# Shaping a minibinder for MntR

The target is the transcriptional regulator MntR from Spirochaetota.

Target sequence: MAMAETKTEKIADVSPAVGNYLKAVYRLEQSGLPAETKRLSDELGGIKPSSVSAMIKRLSEIGFLDYTPYQGVSLTQAGRRISLLVLRKHRLLELFLVKELGFAWEEVHEEAECLEHHVSVRFIERIAAKLGYPEFDPHGDPIPGADGCLPARETIALSDCAPGRRMLVFRVLDQSPEKLTFFREHGLVPGAAATVSARDTSSGTILVKAGDRDLSMDVRSAARILMIRSD

Starting minibinder: RDFRFEKFRRLLESFDPEERDDRDFLADAVIAYMLQLDEEEGREFVEFLAEQYEANLNSSSPETRQMYQRLFETAEQQYEQLFGR

A model of the two together, with the target as the first chain:
């Protein structure tokens, strides 16, 4: 091993509320967005901003977050290690639910949220082995490794794909049940081929051919679908 | 006068052992603190919390007794997971 990092499998579970907040801060940091009260409130399903502010203060006091004036909050090293543990559990459970229990990909988030705080690290590592040590979940999200490393893949947003070029869906970033249902019904799921056929800058839409289907979507939604080359 | 782990001691003093949410946060704080320690420091932290638990065995507050027991057990578990063979 070239790196001296504490493996996520060796970290005890924190309370569910703490785990959820740290996971939310992590997701905002990955998106390049400041982890401020309003964004965290939205990320956590609309929790009152005053409750979010109180929790952020406490998480800073106990050593999981750093509060920097004018920059919002960020994860400490300890907070990052917990976030990666919770995220690994979440994404492995989602993949297990789809692959082994037949859940649709729009159904798995809520199930994984219910389970992730109640399963042991030992249980999760058995799931990882059963699934063949997967690197990506059903939505294309990277599964943190037991060593804390995130797998990566070079991608391009669907909105940035050259017209006429056949590409493969790799990851969808908009994971609301409504969006995931829409993508499944139109064949925009990981592994599927799609081609941008036209753009309309005046309306902010693009026309996408997925299989034998044509689909019009706004460019902001297309920017949140990540593609890889089909070669 | 014990100056070991002064930052954690000040955290203990700022929380209310009668409040369940405060007790839960202190247990999480043990995890956060332990994750910043090497093996020798971690052993000392477990010992520190064992001493706090022993010092509070005769507290008139059941919540205080339970809190210190939980903090010690949490530290012991995390230490064993991080450094145990």
């Amino acid at each position: 091993m070239a790196m001296a990092e504490t493996k996520t499998e060796k970290i005890a579970d924190v309370s569910p509320a703490v785990g959820n907040y740290l996971k939310a801060v992590y997701r905002l940091e990955q998106s390049g967005l400041p982890a401020e009260t309003k964004r965290l409130s939205d990320e956590l399903g609309g929790i009152k901003p005053s409750s979010v502010s109180a929790m952020i203060k406490r998480l800073s006091e106990i050593g999981f977050l750093d509060y920097t004036p004018y920059q919002g909050v960020s994860l400490t090293q300890a907070g990052r290690r917990i976030s990666l543990l919770v995220l690994r559990k979440h994404r492995l459970l989602e993949l297990f639910l789809v692959k082994e229990l037949g859940f649709a990909w729009e159904e798995v988030h809520e199930e994984a949220e219910c389970l992730e705080h109640h399963v042991s690290v030992r249980f999760i590592e058995r799931i990882a082995a059963k699934l063949g040590y997967p690197e990506f979940d059903p939505h294309g999200d990277p599964i943190p490794g037991a060593d804390g490393c995130l797998p990566a893949r070079e991608t391009i947003a669907l909105s940035d794909c050259a017209p006429g070029r056949r590409m493969l869906v790799f990851r969808v970033l908009d994971q609301s049940p409504e969006k995931l249902t829409f993508f499944r019904e139109h064949g925009l799921v990981p592994g599927a081929a799609a081609t941008v056929s036209a753009r309309d800058t005046s309306s902010g839409t693009i026309l996408v051919k997925a299989g034998d289907r044509d689909l019009s979507m706004d460019v902001r939604s297309a920017a949140r679908i990540l593609m890889i080359r089909s070669d | 006068r014990d100056f070991r782990f002064e930052k954690f001691r000040r955290l203990l003093e700022s929380f209310d052992p009668e409040e369940r949410d405060d007790r839960d946060f202190l247990a999480d704080a043990v995890i956060a603190y332990m994750l910043q320690l090497d093996e020798e420091e971690g052993r000392e932290f477990v010992e520190f919390l064992a001493e706090q638990y022993e010092a509070n065995l005769n507290s008139s507050s059941p919540e205080t007794r339970q809190m210190y027991q939980r903090l010690f057990e949490t530290a012991e578990q995390q230490y064993e997971q991080l450094f145990g063979r």

Every structure and binding effect described here is a computational prediction rather than a measurement.

## The binder's second and fourth helices

Is the binder replacement Q81A an upgrade over the starting design, our first reference? No, it is predicted to be a sideways move. Alanine rests against target K10 as glutamine does, so this fourth-helix position seems not to need the amide.

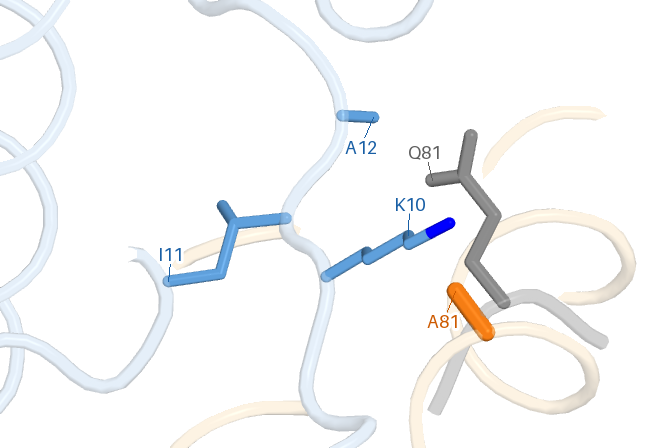
Q81A near target K10, I11 and A12, with the old side chain gray, the new one orange and target residues blue. In every panel, a dashed line is a polar contact in that particular model; some don't hold up in repeat predictions, and the text doesn't count them.

Does L35K help or hurt? It hurts predicted binding badly. On the binder's second helix, L35 nestles against target I11, A78 and I82, and its backbone hydrogen-bonds to R81. With lysine, no reliable complex emerges, probably because a charge is costly to bury among these nonpolar side chains.

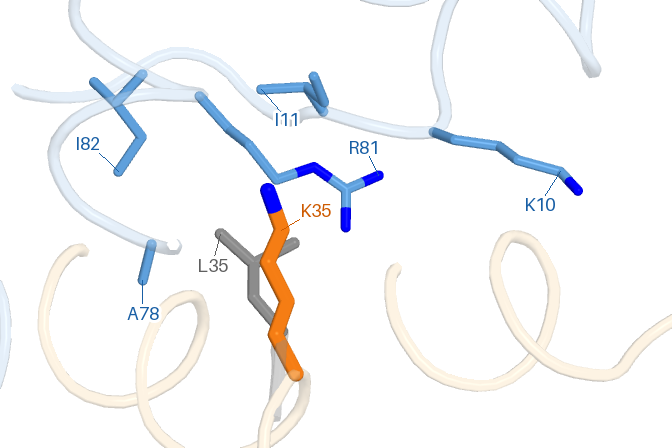
L35K beside target I11, A78, R81 and I82.

With F15W, F25Y, D28A and L82F, is binding tightened or loosened? Greatly loosened, by the look of the prediction. In the reference, binder F15, in a loop, and F25 both touch target R58, while binder D28 hydrogen-bonds to target S15. Alanine cannot make those bonds, but the design has no clear placement, and any of its replacements could be responsible.

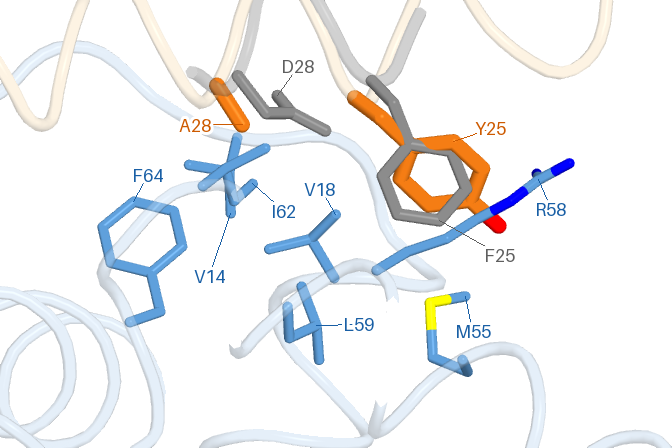
F25Y and D28A near target V14, V18, M55, R58 and I62.

How does F25L affect the thermodynamic favorability of binding? It goes up in the prediction, and this design becomes the reference. Phenylalanine spans target V18, M55, R58 and I62; leucine keeps only R58, while binder D28 gains packing against target S15. Perhaps the smaller side chain lets the second helix settle more comfortably.

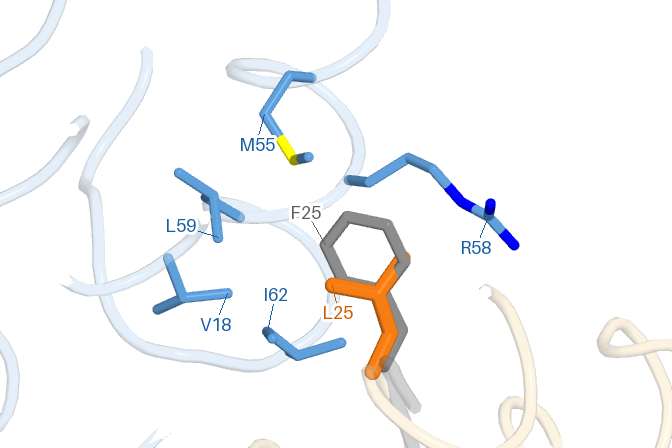
F25L facing target V18, M55, R58 and I62.

Would a design with F15M, L25K, I31M and A32L be preferred for engaging the target? No, the reference is expected to bind far better. The new design finds no convincing fit. Lysine would bring a positive charge near target R58, and leucine may crowd target G63 and F64, where binder A32 sits, though neither effect is isolated.

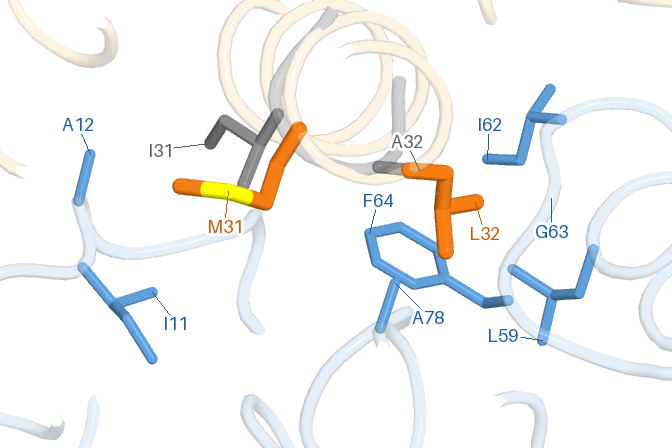
A32L and I31M, laid onto the reference pose, near target A12, G63 and F64.

Are F15L, I31L, Q78I and L82F together an upgrade? No, they are a steep predicted downgrade. Binder Q78 hydrogen-bonds to the target backbone at K10 and A12, which an isoleucine side chain cannot do. That loss may be part of why the binder's position becomes uncertain.

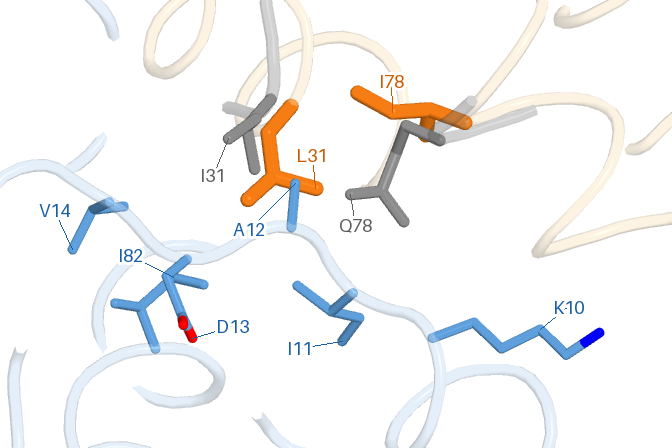
I31L and Q78I along target K10 through V14.

Does combining F15H, D22K and I31L help or hurt? It hurts computed binding severely. Binder D22 forms a salt bridge with target R58, and lysine would turn that attraction into repulsion. This is a plausible cause, but there is no trustworthy structure to check, and the other replacements may contribute.

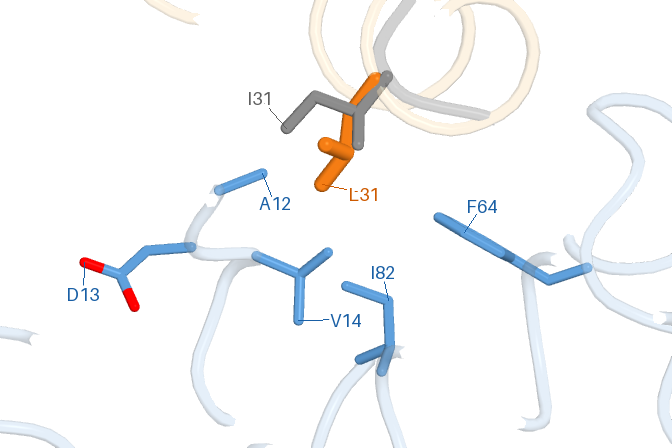
I31L beside target A12, D13 and V14.

With D28N, I31V, L35Y and Q36A, does binding tighten or loosen? It is predicted to loosen sharply. Asparagine removes the charge facing target S15, valine shortens the reach toward target A12 and V14, and tyrosine enlarges binder position 35. No dependable arrangement results, and these effects cannot be separated.

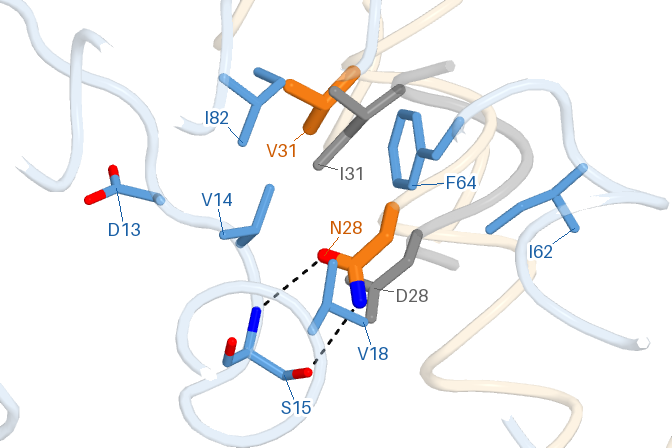
D28N and I31V near target D13, V14, S15 and V18.

What do D22E, D28Y, L35W and L82Y do to the favorability of binding? It goes far down in the model. Binder E22 keeps the salt bridge to target R58, but the binder shifts. Its Y28 leaves target S15 for V18, F64, I82 and V86, its W35 lies against target R81, I82 and L85, and its I31 loses target A12 and V14. The new aromatic packing apparently cannot make up for the original fit.

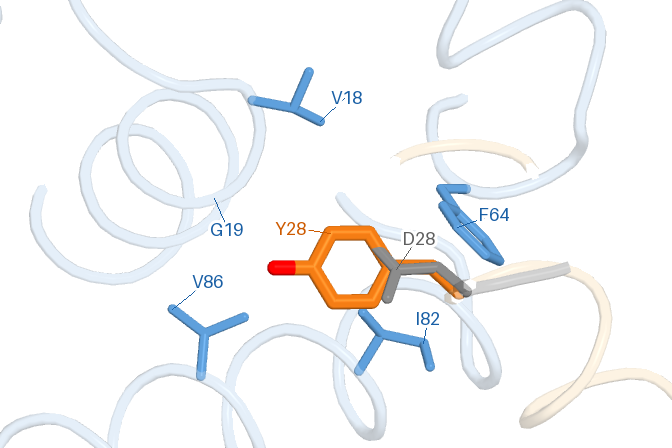
D28Y near target V18, F64, I82 and V86, with the old binder laid onto the new pose.

## The binder's first helix and its neighbors

Would a design with D2N, L11V, E63L and Q81A be preferred over the reference? No, they are predicted to bind about equally. Binder positions 2 and 63 make no lasting contact, and A81 still meets target K10. On the first helix, valine only grazes target E61 and I62, where leucine packs, suggesting that close contact there is dispensable.

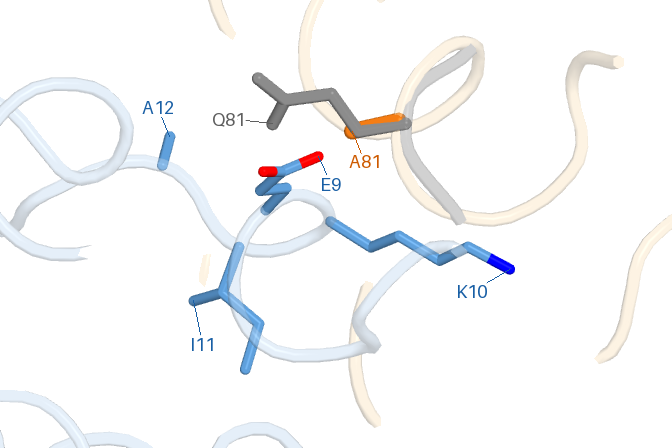
Q81A beside target E9, K10, I11 and A12.

Is the combination of F15Y, D28L and Q78Y an upgrade? No, it is a large downgrade in modelled binding. Leucine cannot reproduce binder D28's hydrogen bonds to target S15, and tyrosine may fit poorly where binder Q78 meets the target backbone. Either could help explain why no credible complex appears.

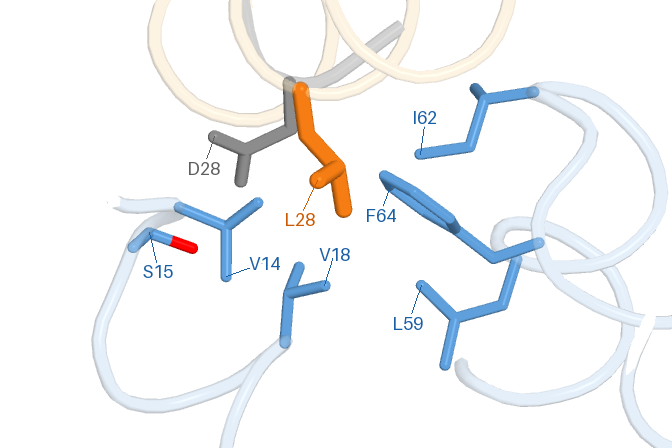
D28L, laid onto the reference pose, near target V14, S15 and V18.

Do K7H, D28G and A32I help or hurt? They are predicted to hurt a great deal. Glycine removes the side chain that bonds to target S15, while branched isoleucine may be too bulky beside target G63 and F64. The binder cannot be placed reliably, so both explanations remain tentative.

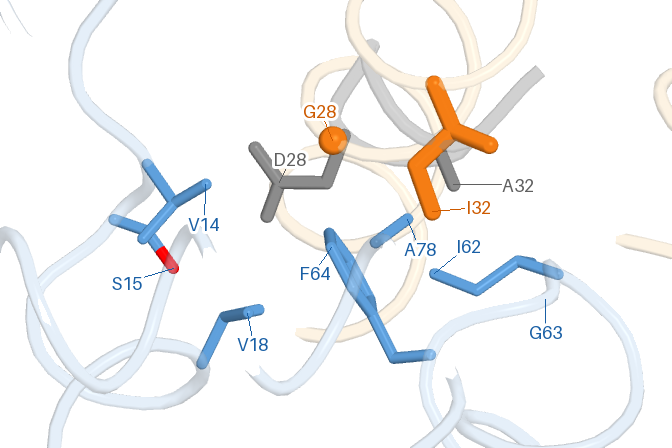
A32I and D28G near target S15, G63 and F64.

With L11W, is binding tightened or loosened? Loosened, going by the prediction. Tryptophan touches target E61 and I62 just as leucine does, but binder F15 loses contact with target R58. The large ring may disturb nearby packing, at a cost that a new hydrogen bond from binder Q81 to the target's A12 backbone does not repay.

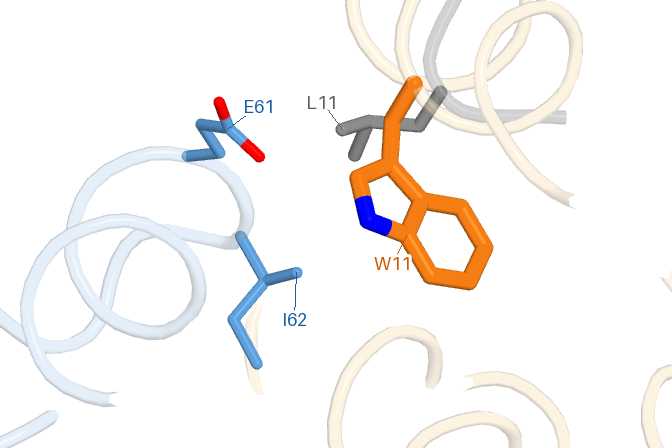
L11W against target E61 and I62.

How is the favorability of binding affected by L11N, F15D and L25S? It plunges in the prediction. The reference's hydrophobic side chains at these positions cover target R58, E61 and I62. Making them all polar leaves no well-defined complex, probably because this target helix needs some nonpolar cover.

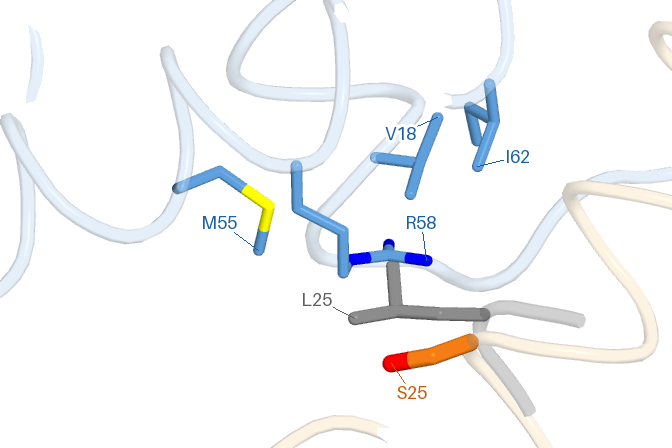
L25S near target V18, M55, R58 and I62.

## Around target I62 and G63

Would a design with A29G, Y33H and Q81A be preferred? Yes, it is predicted to bind better, and it becomes the reference. Glycine eases away from target I62, histidine brushes that residue where tyrosine has no steady contact, and binder I31 loses target V14. Q81A is neutral alone in the starting design, which hints at position 29 or 33, but the contacts do not explain the gain.

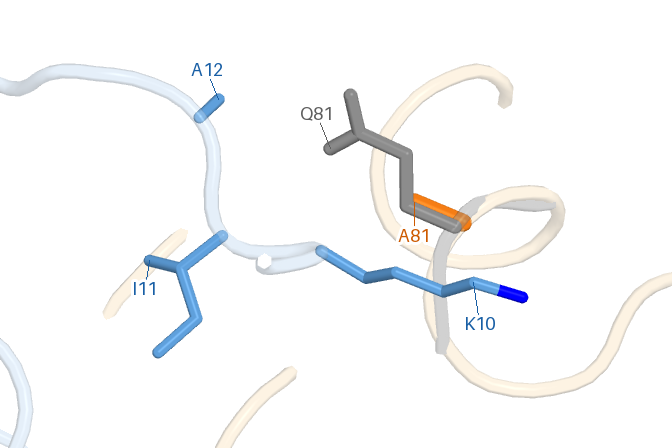
Q81A alongside target K10, I11 and A12.

Is L11Y an upgrade over this reference? No, it is a major predicted downgrade. Tyrosine keeps leucine's contacts with target E61 and I62 and even adds a hydrogen bond to the E61 backbone, so the contacts offer no explanation. Taken with L11W, the result suggests that aromatic rings suit this position poorly.

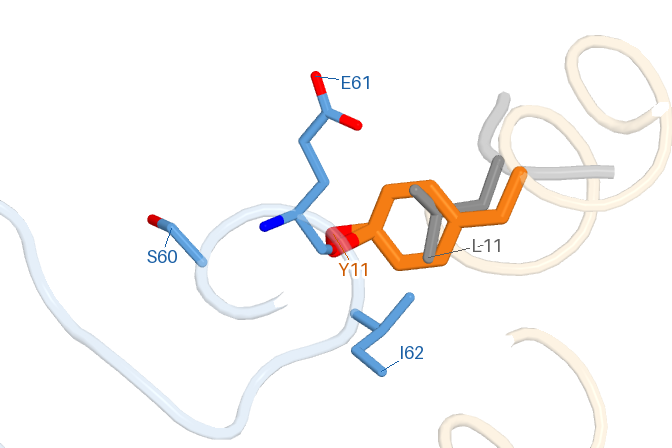
L11Y beside target S60, E61 and I62.

Do E6D, L11A, A32G and Q36A help or hurt? They help predicted binding, and all are kept. Binder A11 retains target I62, G32 only skims the surface, and A36 packs against target Q77 and A78, where glutamine merely brushes G63. Binder D6 makes no stable contact.

Elsewhere, binder R4 gains a hydrogen bond to target Q77, and binder K7 a salt bridge to target D66, although binder Q78 loses its bond to target K10. Smaller side chains may let the first helix approach these partners, but no single replacement can take the credit.

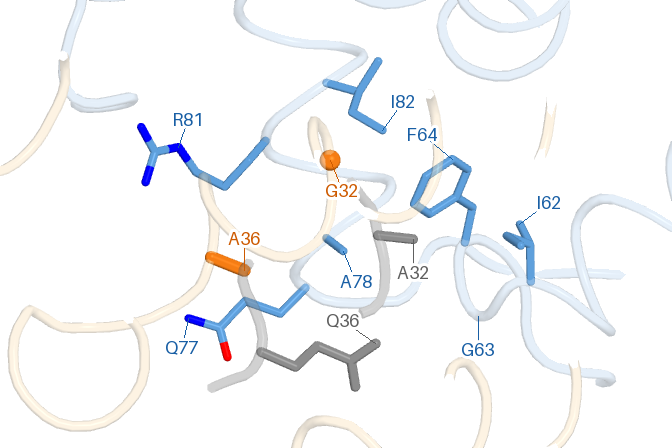
A32G and Q36A near target G63, F64, Q77 and A78.

## What MntR wants from a binder

The best design carries E6D, L11A, F25L, A29G, A32G, Y33H, Q36A and Q81A, and is predicted to bind far better than the start.

Final sequence: RDFRFDKFRRALESFDPEERDDRDLLADGVIGHMLALDEEEGREFVEFLAEQYEANLNSSSPETRQMYQRLFETAEQQYEALFGR

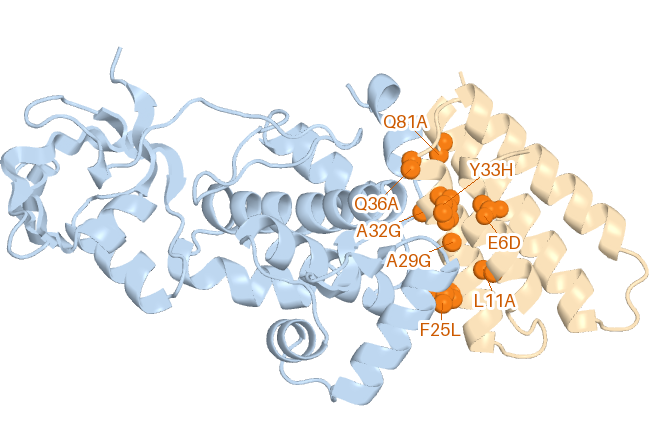
The final complex, with the target pale blue, the binder pale orange and side chains that differ from the start as orange spheres.

The predictions favor an interface built around the binder's second helix, with an acidic residue at 22 for target R58, aspartate at 28 for target S15, and leucine at 35 near target I82. Binder I31 and Q78 hold the target loop around A12, while binder F15 and L25 give nonpolar cover to target R58, with leucine preferred over phenylalanine at 25. In the final model, binder R4, K7 and H33 add polar links to target Q77, D66 and the I62 backbone, respectively.

The predictions also favor small side chains at binder positions 11, 29, 32 and 36, though that evidence comes from combined replacements. They argue most directly against lysine at 35 and tryptophan or tyrosine at 11. Less directly, they warn against replacing D28, enlarging position 32, or pointing a positive charge at target R58.